# Supplementary Note: Single and paired substitutions in a nanobody modelled against Immunity protein 53

The target was Immunity protein 53 from an unclassified *Pelosinus*; the sequence used may be one domain of it. The binder was a nanobody, and residues in both chains are numbered sequentially, not by an antibody scheme.

Target sequence: MNVIKLLEEWYISNCEGDWEHDWNVKIQSVDMLGWLISINLVDTRVDGKEFPVYKVERSVDDWVHCKVENSIFNGSGGAGNLEEILIVFITWLVKVDKNFRKKK

Starting binder sequence: DVQLVESGGGLVQPGGSLRLSCAYSGSLSRANIMDWYRQAPGKERELVAGIFMLVDTDADSTNYADSVKGRFTISRDSAKNTVYLQMNSLKPEDTAVYYCNAFQVTSSSSYDYWGQGTQVTVSS

In silico complex, binder last:
Amino acid sequence: MNVIKLLEEWYISNCEGDWEHDWNVKIQSVDMLGWLISINLVDTRVDGKEFPVYKVERSVDDWVHCKVENSIFNGSGGAGNLEEILIVFITWLVKVDKNFRKKK
Amino acid sequence: DVQLVESGGGLVQPGGSLRLSCAYSGSLSRANIMDWYRQAPGKERELVAGIFMLVDTDADSTNYADSVKGRFTISRDSAKNTVYLQMNSLKPEDTAVYYCNAFQVTSSSSYDYWGQGTQVTVSS
Repeated sequence: MNVIKLLEEWYISNCEGDWEHDWNVKIQSVDMLGWLISINLVDTRVDGKEFPVYKVERSVDDWVHCKVENSIFNGSGGAGNLEEILIVFITWLVKVDKNFRKKK
Repeated sequence: DVQLVESGGGLVQPGGSLRLSCAYSGSLSRANIMDWYRQAPGKERELVAGIFMLVDTDADSTNYADSVKGRFTISRDSAKNTVYLQMNSLKPEDTAVYYCNAFQVTSSSSYDYWGQGTQVTVSS
């Protein structure tokens, strides 16, 4: 399974299809030629699990910042970094979500 | 692709220590899960310790099986492309073949890579 299919499966496994939150996953392009990703972790199996802050800058156009604060995963990066943000998040999920890993 | 080679196994008395090494080569993802598993004769393979590690940072997150907490420590040395399992206060029930595993997610697929295993024997 690739990163996108894993995100889909995690979403299904944590949500019943009820949209009680205003949003669960947001992926936005921003004016500064970049990406902002916000994922609401409230009431998921990974709420409260430690995420080690990821902050790298390889160049002015190639950078990623990921953190979890207030039960929200926040990822940002340059225009070419959407995949990297998602890989970082999904790999962390596989590590910390006991039920998600065990489905394999 | 990732190749994994374990080393550091051997025979040790109860209460002794060993350090296992997992040397990795090939293309790492930006985020990786590296795990130590073990399998005793006639038993199923079980997770011992794992590390979530981010390339280009020192940021890590670790987890342990209850049976080894406080005795085993997983760590990495990125300059040497190696993950370690420090095993202290060894007991006969720790006797097993220990395997290093790498798990990676990409845009194309997910991959599991396994080392050949290294034998650890704890005996008087």

All structures and outcomes here were computed, not measured, so every effect on binding is a prediction drawn from models.

In the starting model, CDR1 and CDR2 covered a target helix (E83 to K95) and the neighboring stretch from P52 to R58. Binder I33 packed against target T91, V94 and K95, and binder F52 against P52, T91, W92 and K95. Binder L54 met P52, Y54 and V88. CDR3 reached the target's N-terminus, where V105 packed against V3, L6 and I90, and S110 hydrogen-bonded to M1. Each step below altered the parent sequence, meaning the best design up to that point.

## Step 1: A31G

Binder with A31G was predicted to be a far weaker hit than the parent sequence, which was retained. A31, in CDR1, had packed its small methyl group against V88 and T91 on the target helix. With G31, the model gave no reliable placement of the binder. Glycine has no side chain to fill this spot and makes the backbone more flexible, which may have contributed, although the contacts alone do not account for so large a drop.

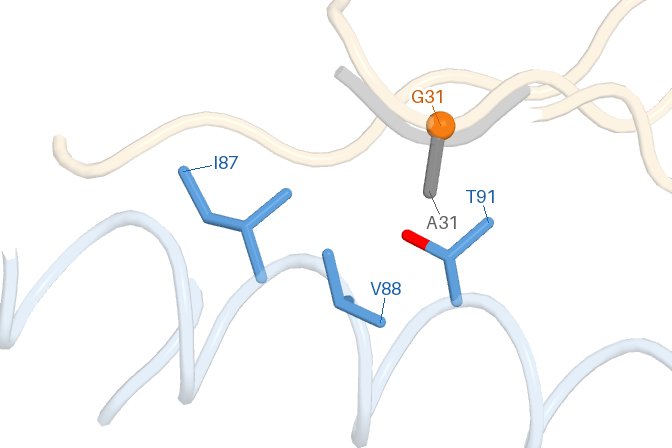
Close-up of A31G, with the old side chain in gray, the new residue in orange and target residues I87, V88 and T91 in blue. Throughout, dashed lines are the polar contacts of just the one model drawn; the discussion ignores those that don't recur across predictions.

## Step 2: S29G

Introduced into the parent sequence, S29G was predicted to be a neutral change for binding, and it was not carried forward. S29, in CDR1, had only grazed target I87, and G29 made no lasting contact. Elsewhere, binder D35 gained a salt bridge with K95 while binder R30 lost its salt bridge with E84. The small effect is plausible because the serine had contributed so little.

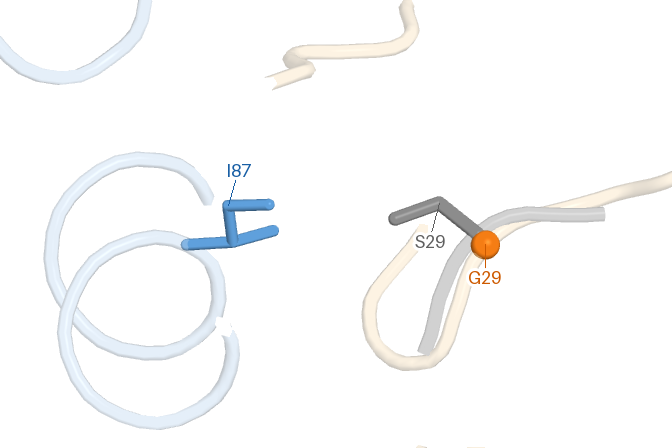
Close-up of S29G beside target residue I87.

## Step 3: N101S

Predicted binding of the target after N101S remained comparable, and the parent sequence stayed as it was. N101 lies in CDR3, but neither the asparagine nor the serine held a lasting contact with the target. Exchanging one polar side chain for a smaller one at a position that does not engage the target would be expected to matter little.

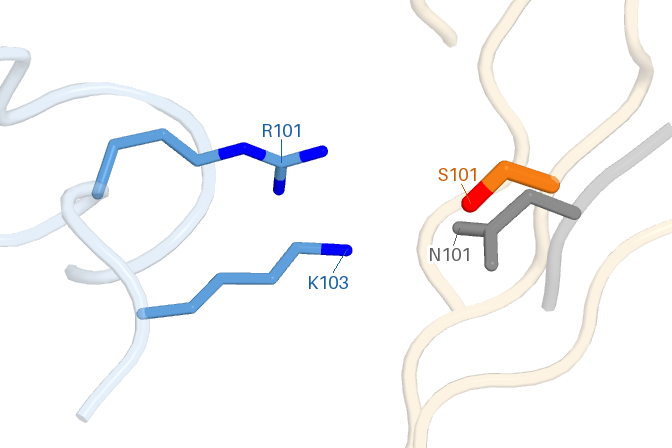
Close-up of N101S, with target residues R101 and K103 drawn.

## Step 4: F52L

Binder with F52L was predicted to be a comparable hit to the parent sequence, and the substitution was not kept. In CDR2, L52 packed against the same target residues as F52 had: P52, T91, W92 and K95. Nearby, binder L54 lost its contact with V88. Leucine is also large and apolar, which probably let it stand in for phenylalanine.

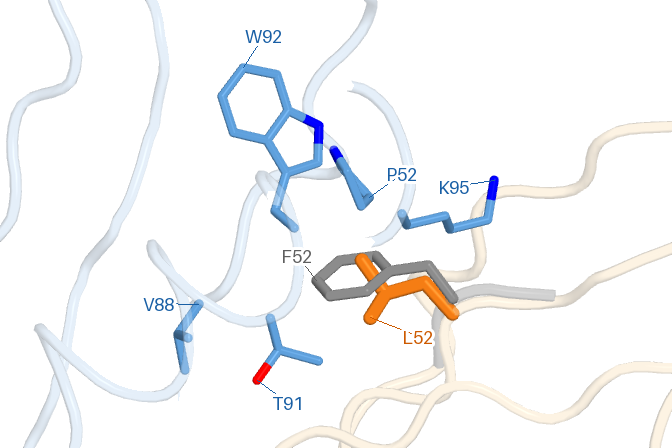
Close-up of F52L, with target residues P52, V88, T91, W92 and K95 drawn.

## Step 5: R30W

Introduced into the parent sequence, R30W was predicted to be an improvement for binding, and it became part of the new parent. R30, in CDR1, had formed a salt bridge with target E84 but also sat near R58, which carries the same charge. W30 instead packed against E83, E84 and I87. Binder D56 gained a salt bridge with R58, though it also came close to the like-charged E84; binder S107 gained a hydrogen bond with E83, and binder A59 lost its packing on P52. A likely reason for the gain is that tryptophan offered a broad aromatic surface without arginine's repulsion from R58.

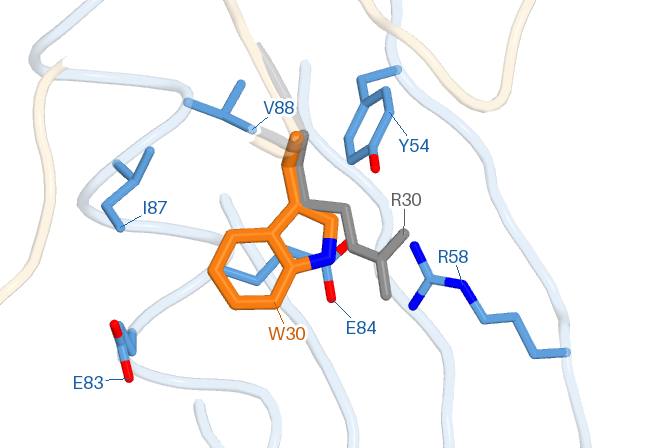
Close-up of R30W, with target residues Y54, R58, E83, E84, I87 and V88 drawn.

## Step 6: F103D and S107H

Predicted binding of the target after F103D and S107H, made together, deteriorated severely, and the parent sequence was retained. Both positions are in CDR3. F103 had packed against target V94, while S107 had packed against E83 and hydrogen-bonded with it. The altered binder had no reliable placement, so no new contacts could be read. Placing a charged aspartate where an aromatic ring had met apolar V94 is a plausible cause, but this pair does not show how much either substitution contributed.

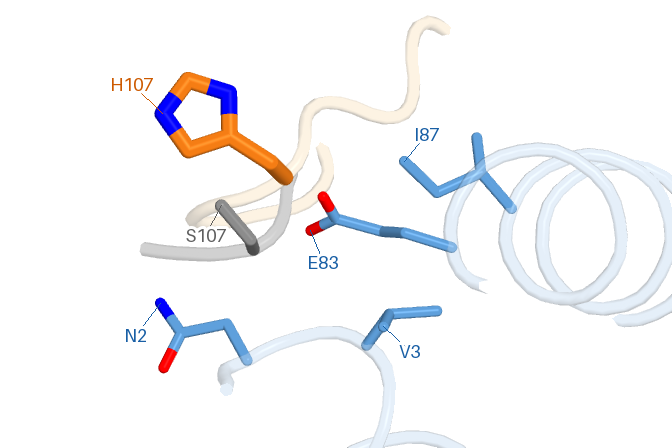
Close-up of S107H, with target residues N2, V3, E83 and I87 drawn.

## Step 7: D56E and S108T

Binder with D56E and S108T was predicted to be a stronger hit than the parent sequence, and both substitutions were carried forward. In CDR2, E56 kept the packing on target V56 and the salt bridge with R58 that D56 had made, but no longer lay close to the like-charged E84. In CDR3, T108 touched N2 only lightly, as S108 had. Binder D112 gained a salt bridge with K104, and binder S109 lost a hydrogen bond to the backbone of M1. Relief from E84 may have helped, but the two substitutions were not separated.

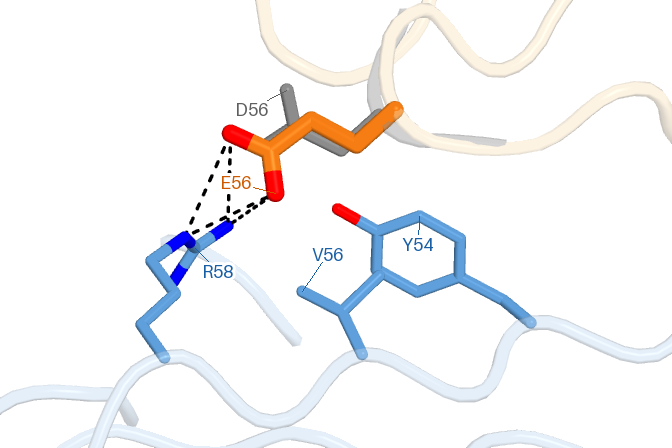
Close-up of D56E, with target residues Y54, V56 and R58 drawn.

## Step 8: E56L and T108I

Introduced together into the parent sequence, E56L and T108I were predicted to be a severe setback for binding, and neither was kept. The binder settled in a different pose. L56 made no lasting contact, so the packing on target V56 and the salt bridge with R58 were gone, while I108 formed a hydrogen bond to R101 through its backbone. Leucine cannot pair with the positive charge of R58, which is a likely part of the loss, although T108I may also have contributed.

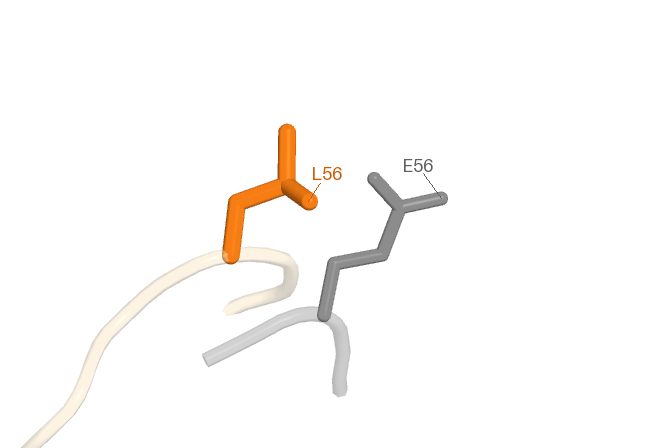
Close-up of E56L with the old binder laid onto the new pose, where no target residue is close enough to be drawn.

## Step 9: W30R

Predicted binding of the target after W30R deteriorated, and W30 stayed in the parent sequence. R30 regained the salt bridge with target E84 and the proximity to like-charged R58, while the contacts of W30 with E83 and I87 disappeared. Binder E56 now lay near E84, and binder S107 lost its hydrogen bond with E83. In CDR3, F103 shifted its packing from K104 to R101, and D112 gained a salt bridge with R101. As in step 5, the models favored the aromatic surface over a positive charge near R58.

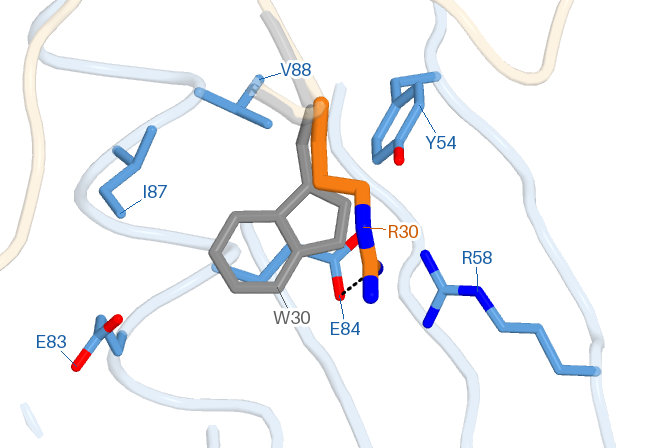
Close-up of W30R, with target residues Y54, R58, E83, E84, I87 and V88 drawn.

## Step 10: S110W

Binder with S110W was predicted to be a far weaker hit than the parent sequence, which was retained. S110, in CDR3, had hydrogen-bonded to M1 through both its backbone and its side chain. W110 packed against target V94, F100, R101 and K104 instead. Binder F103 and D112 moved their contacts from K104 to R101, D35 gained a salt bridge with K95, and L54 lost V88. The indole may simply be too bulky here, but the contacts, several of them new, do not explain so large a drop.

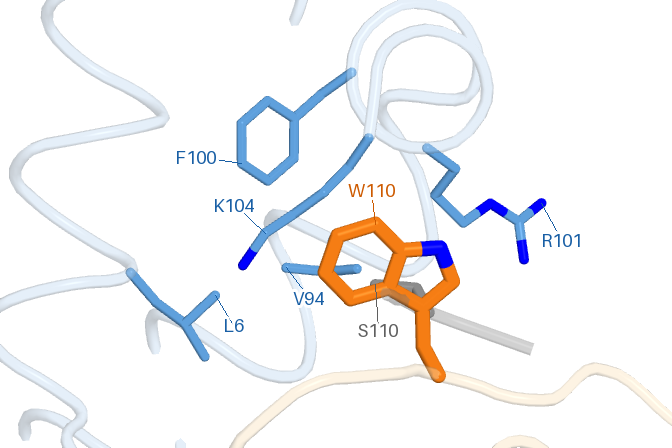
Close-up of S110W with the old binder laid onto the new pose, and target residues L6, V94, F100, R101 and K104 drawn.

## Step 11: L54H

Introduced into the parent sequence, L54H was predicted to be a setback for binding, and it was dropped. In CDR2, H54 still packed against target P52 and Y54 but lost the contact that L54 had made with V88. Binder F103 also lost its packing on K104. Histidine is more polar than leucine, which probably suited apolar V88 less well.

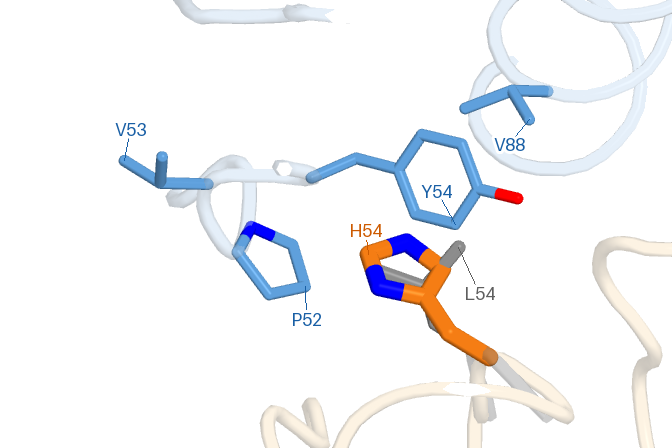
Close-up of L54H, with target residues P52, V53, Y54 and V88 drawn.

## Step 12: F52Y

Predicted binding of the target after F52Y deteriorated severely, and F52 was retained. Y52 kept the packing on target P52, T91, W92 and K95, and its side chain added a hydrogen bond to the backbone of V88. Around it, however, binder A31 lost V88, L54 lost P52, and W30 exchanged E83 for V88. The added polar hydroxyl may have disturbed this closely packed group, though the contacts only partly explain the size of the loss.

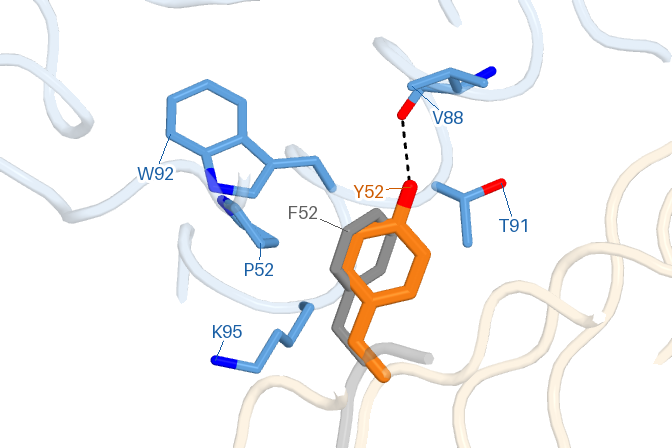
Close-up of F52Y, with target residues P52, V88, T91, W92 and K95 drawn.

## Step 13: W30K and F52N

Binder with W30K and F52N was predicted to be a far weaker hit than the parent sequence, and neither substitution was kept. K30 held no lasting contact, losing target E83, E84 and I87, while N52 kept only K95. Binder A31 lost both V88 and T91, and L54 moved from P52 to T91; N32 gained T91, and D60 gained P52. Replacing two large aromatic residues with polar ones probably stripped away apolar contact, but their separate shares are unknown.

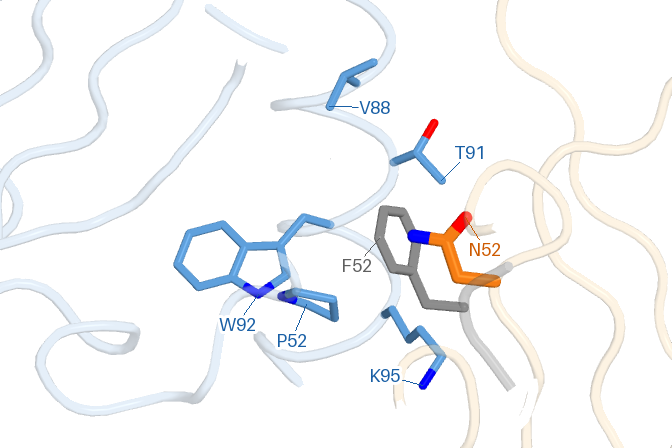
Close-up of F52N, with target residues P52, V88, T91, W92 and K95 drawn.

## Step 14: L54F

Introduced into the parent sequence, L54F was predicted to be an improvement for binding, and it was carried forward. F54 packed against the same target residues as L54 had: P52, Y54 and V88. The list of contacts therefore does not itself explain the gain. A plausible reason is that the larger aromatic ring offered more apolar surface to the same neighbors.

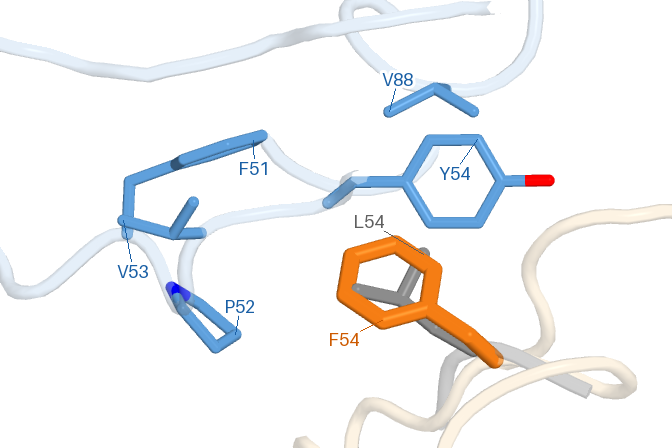
Close-up of L54F, with target residues F51, P52, V53, Y54 and V88 drawn.

## Step 15: F52V

Predicted binding of the target after F52V deteriorated, and the parent sequence kept F52. V52 still packed against target W92 and K95 but no longer reached P52 or T91, and binder A31 lost its contact with V88. Valine is apolar but probably too small to cover the area that phenylalanine had filled.

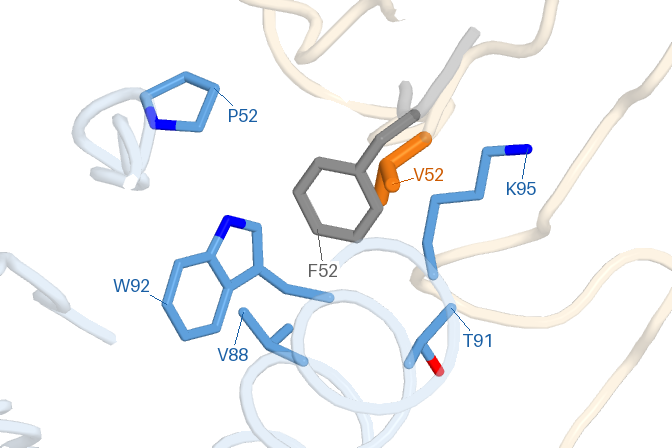
Close-up of F52V, with target residues P52, V88, T91, W92 and K95 drawn.

## Step 16: S107G

Binder with S107G was predicted to be a comparable hit to the parent sequence, and it was not adopted. S107, in CDR3, had packed against target E83 and hydrogen-bonded with it. G107 lost the packing but made a hydrogen bond to E83 through its backbone. That retained polar link may be why the loss of the side chain cost little.

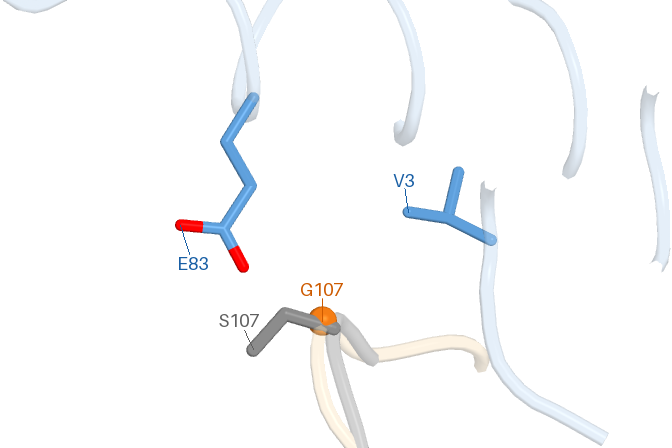
Close-up of S107G, with target residues V3 and E83 drawn.

## Step 17: S110M

Introduced into the parent sequence, S110M was predicted to be a neutral change for binding, and S110 was retained. M110 gave up the hydrogen bonds to target M1 and packed against L6 and K104. Binder V105 lost V3 and L6, and T106 lost its backbone pairing with V3, while S107 gained one with V3. Binder F103 gained R101, and S61 gained E50. New apolar contact may have offset the lost hydrogen bonds.

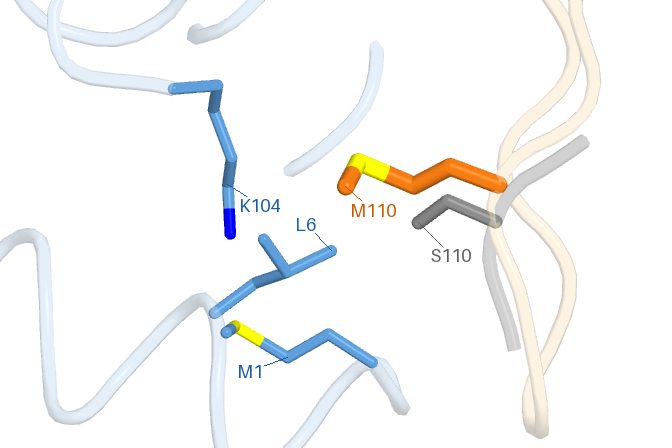
Close-up of S110M, with target residues M1, L6 and K104 drawn.

## The final design and what this target wants

The best design overall was the parent sequence set at step 14, carrying R30W, L54F, D56E and S108T. It was predicted to be a far stronger binder than the starting design.

Final binder sequence: DVQLVESGGGLVQPGGSLRLSCAYSGSLSWANIMDWYRQAPGKERELVAGIFMFVETDADSTNYADSVKGRFTISRDSAKNTVYLQMNSLKPEDTAVYYCNAFQVTSTSSYDYWGQGTQVTVSS

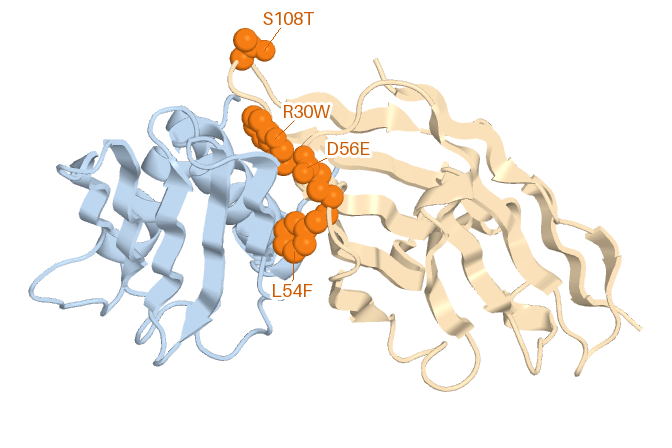
The whole final complex, with the target in pale blue, the binder in pale orange and the side chains that differ from the start as orange spheres.

The predictions favored a mostly apolar patch with charge matched at its edge. At position 30, they favored tryptophan, packed against target E83, E84 and I87, over arginine near R58. At 31, alanine was preferred to glycine, the only alternative tried. Position 52 called for a large, wholly apolar side chain: leucine matched phenylalanine in an earlier parent, valine was worse, and tyrosine was much worse. At 54, which faces P52, Y54 and V88, phenylalanine surpassed leucine, and leucine surpassed histidine.

Position 56 appeared to need an acid to pair with R58. Glutamate may suit it better than aspartate, but both changes there were tested alongside changes at 108, so this remains uncertain.

In CDR3, an apolar residue at 103 seems sensible opposite V94, though the only evidence against a charge there came from a paired substitution. Position 107 tolerated glycine, and 110 accepted serine or methionine but not tryptophan. Positions 29 and 101 had little influence in the single changes tried. Overall, the predictions favor broad apolar side chains over the helix and P52, an acid facing R58, and avoiding added positive charge near R58, polar groups at 52 and excessive bulk at 110.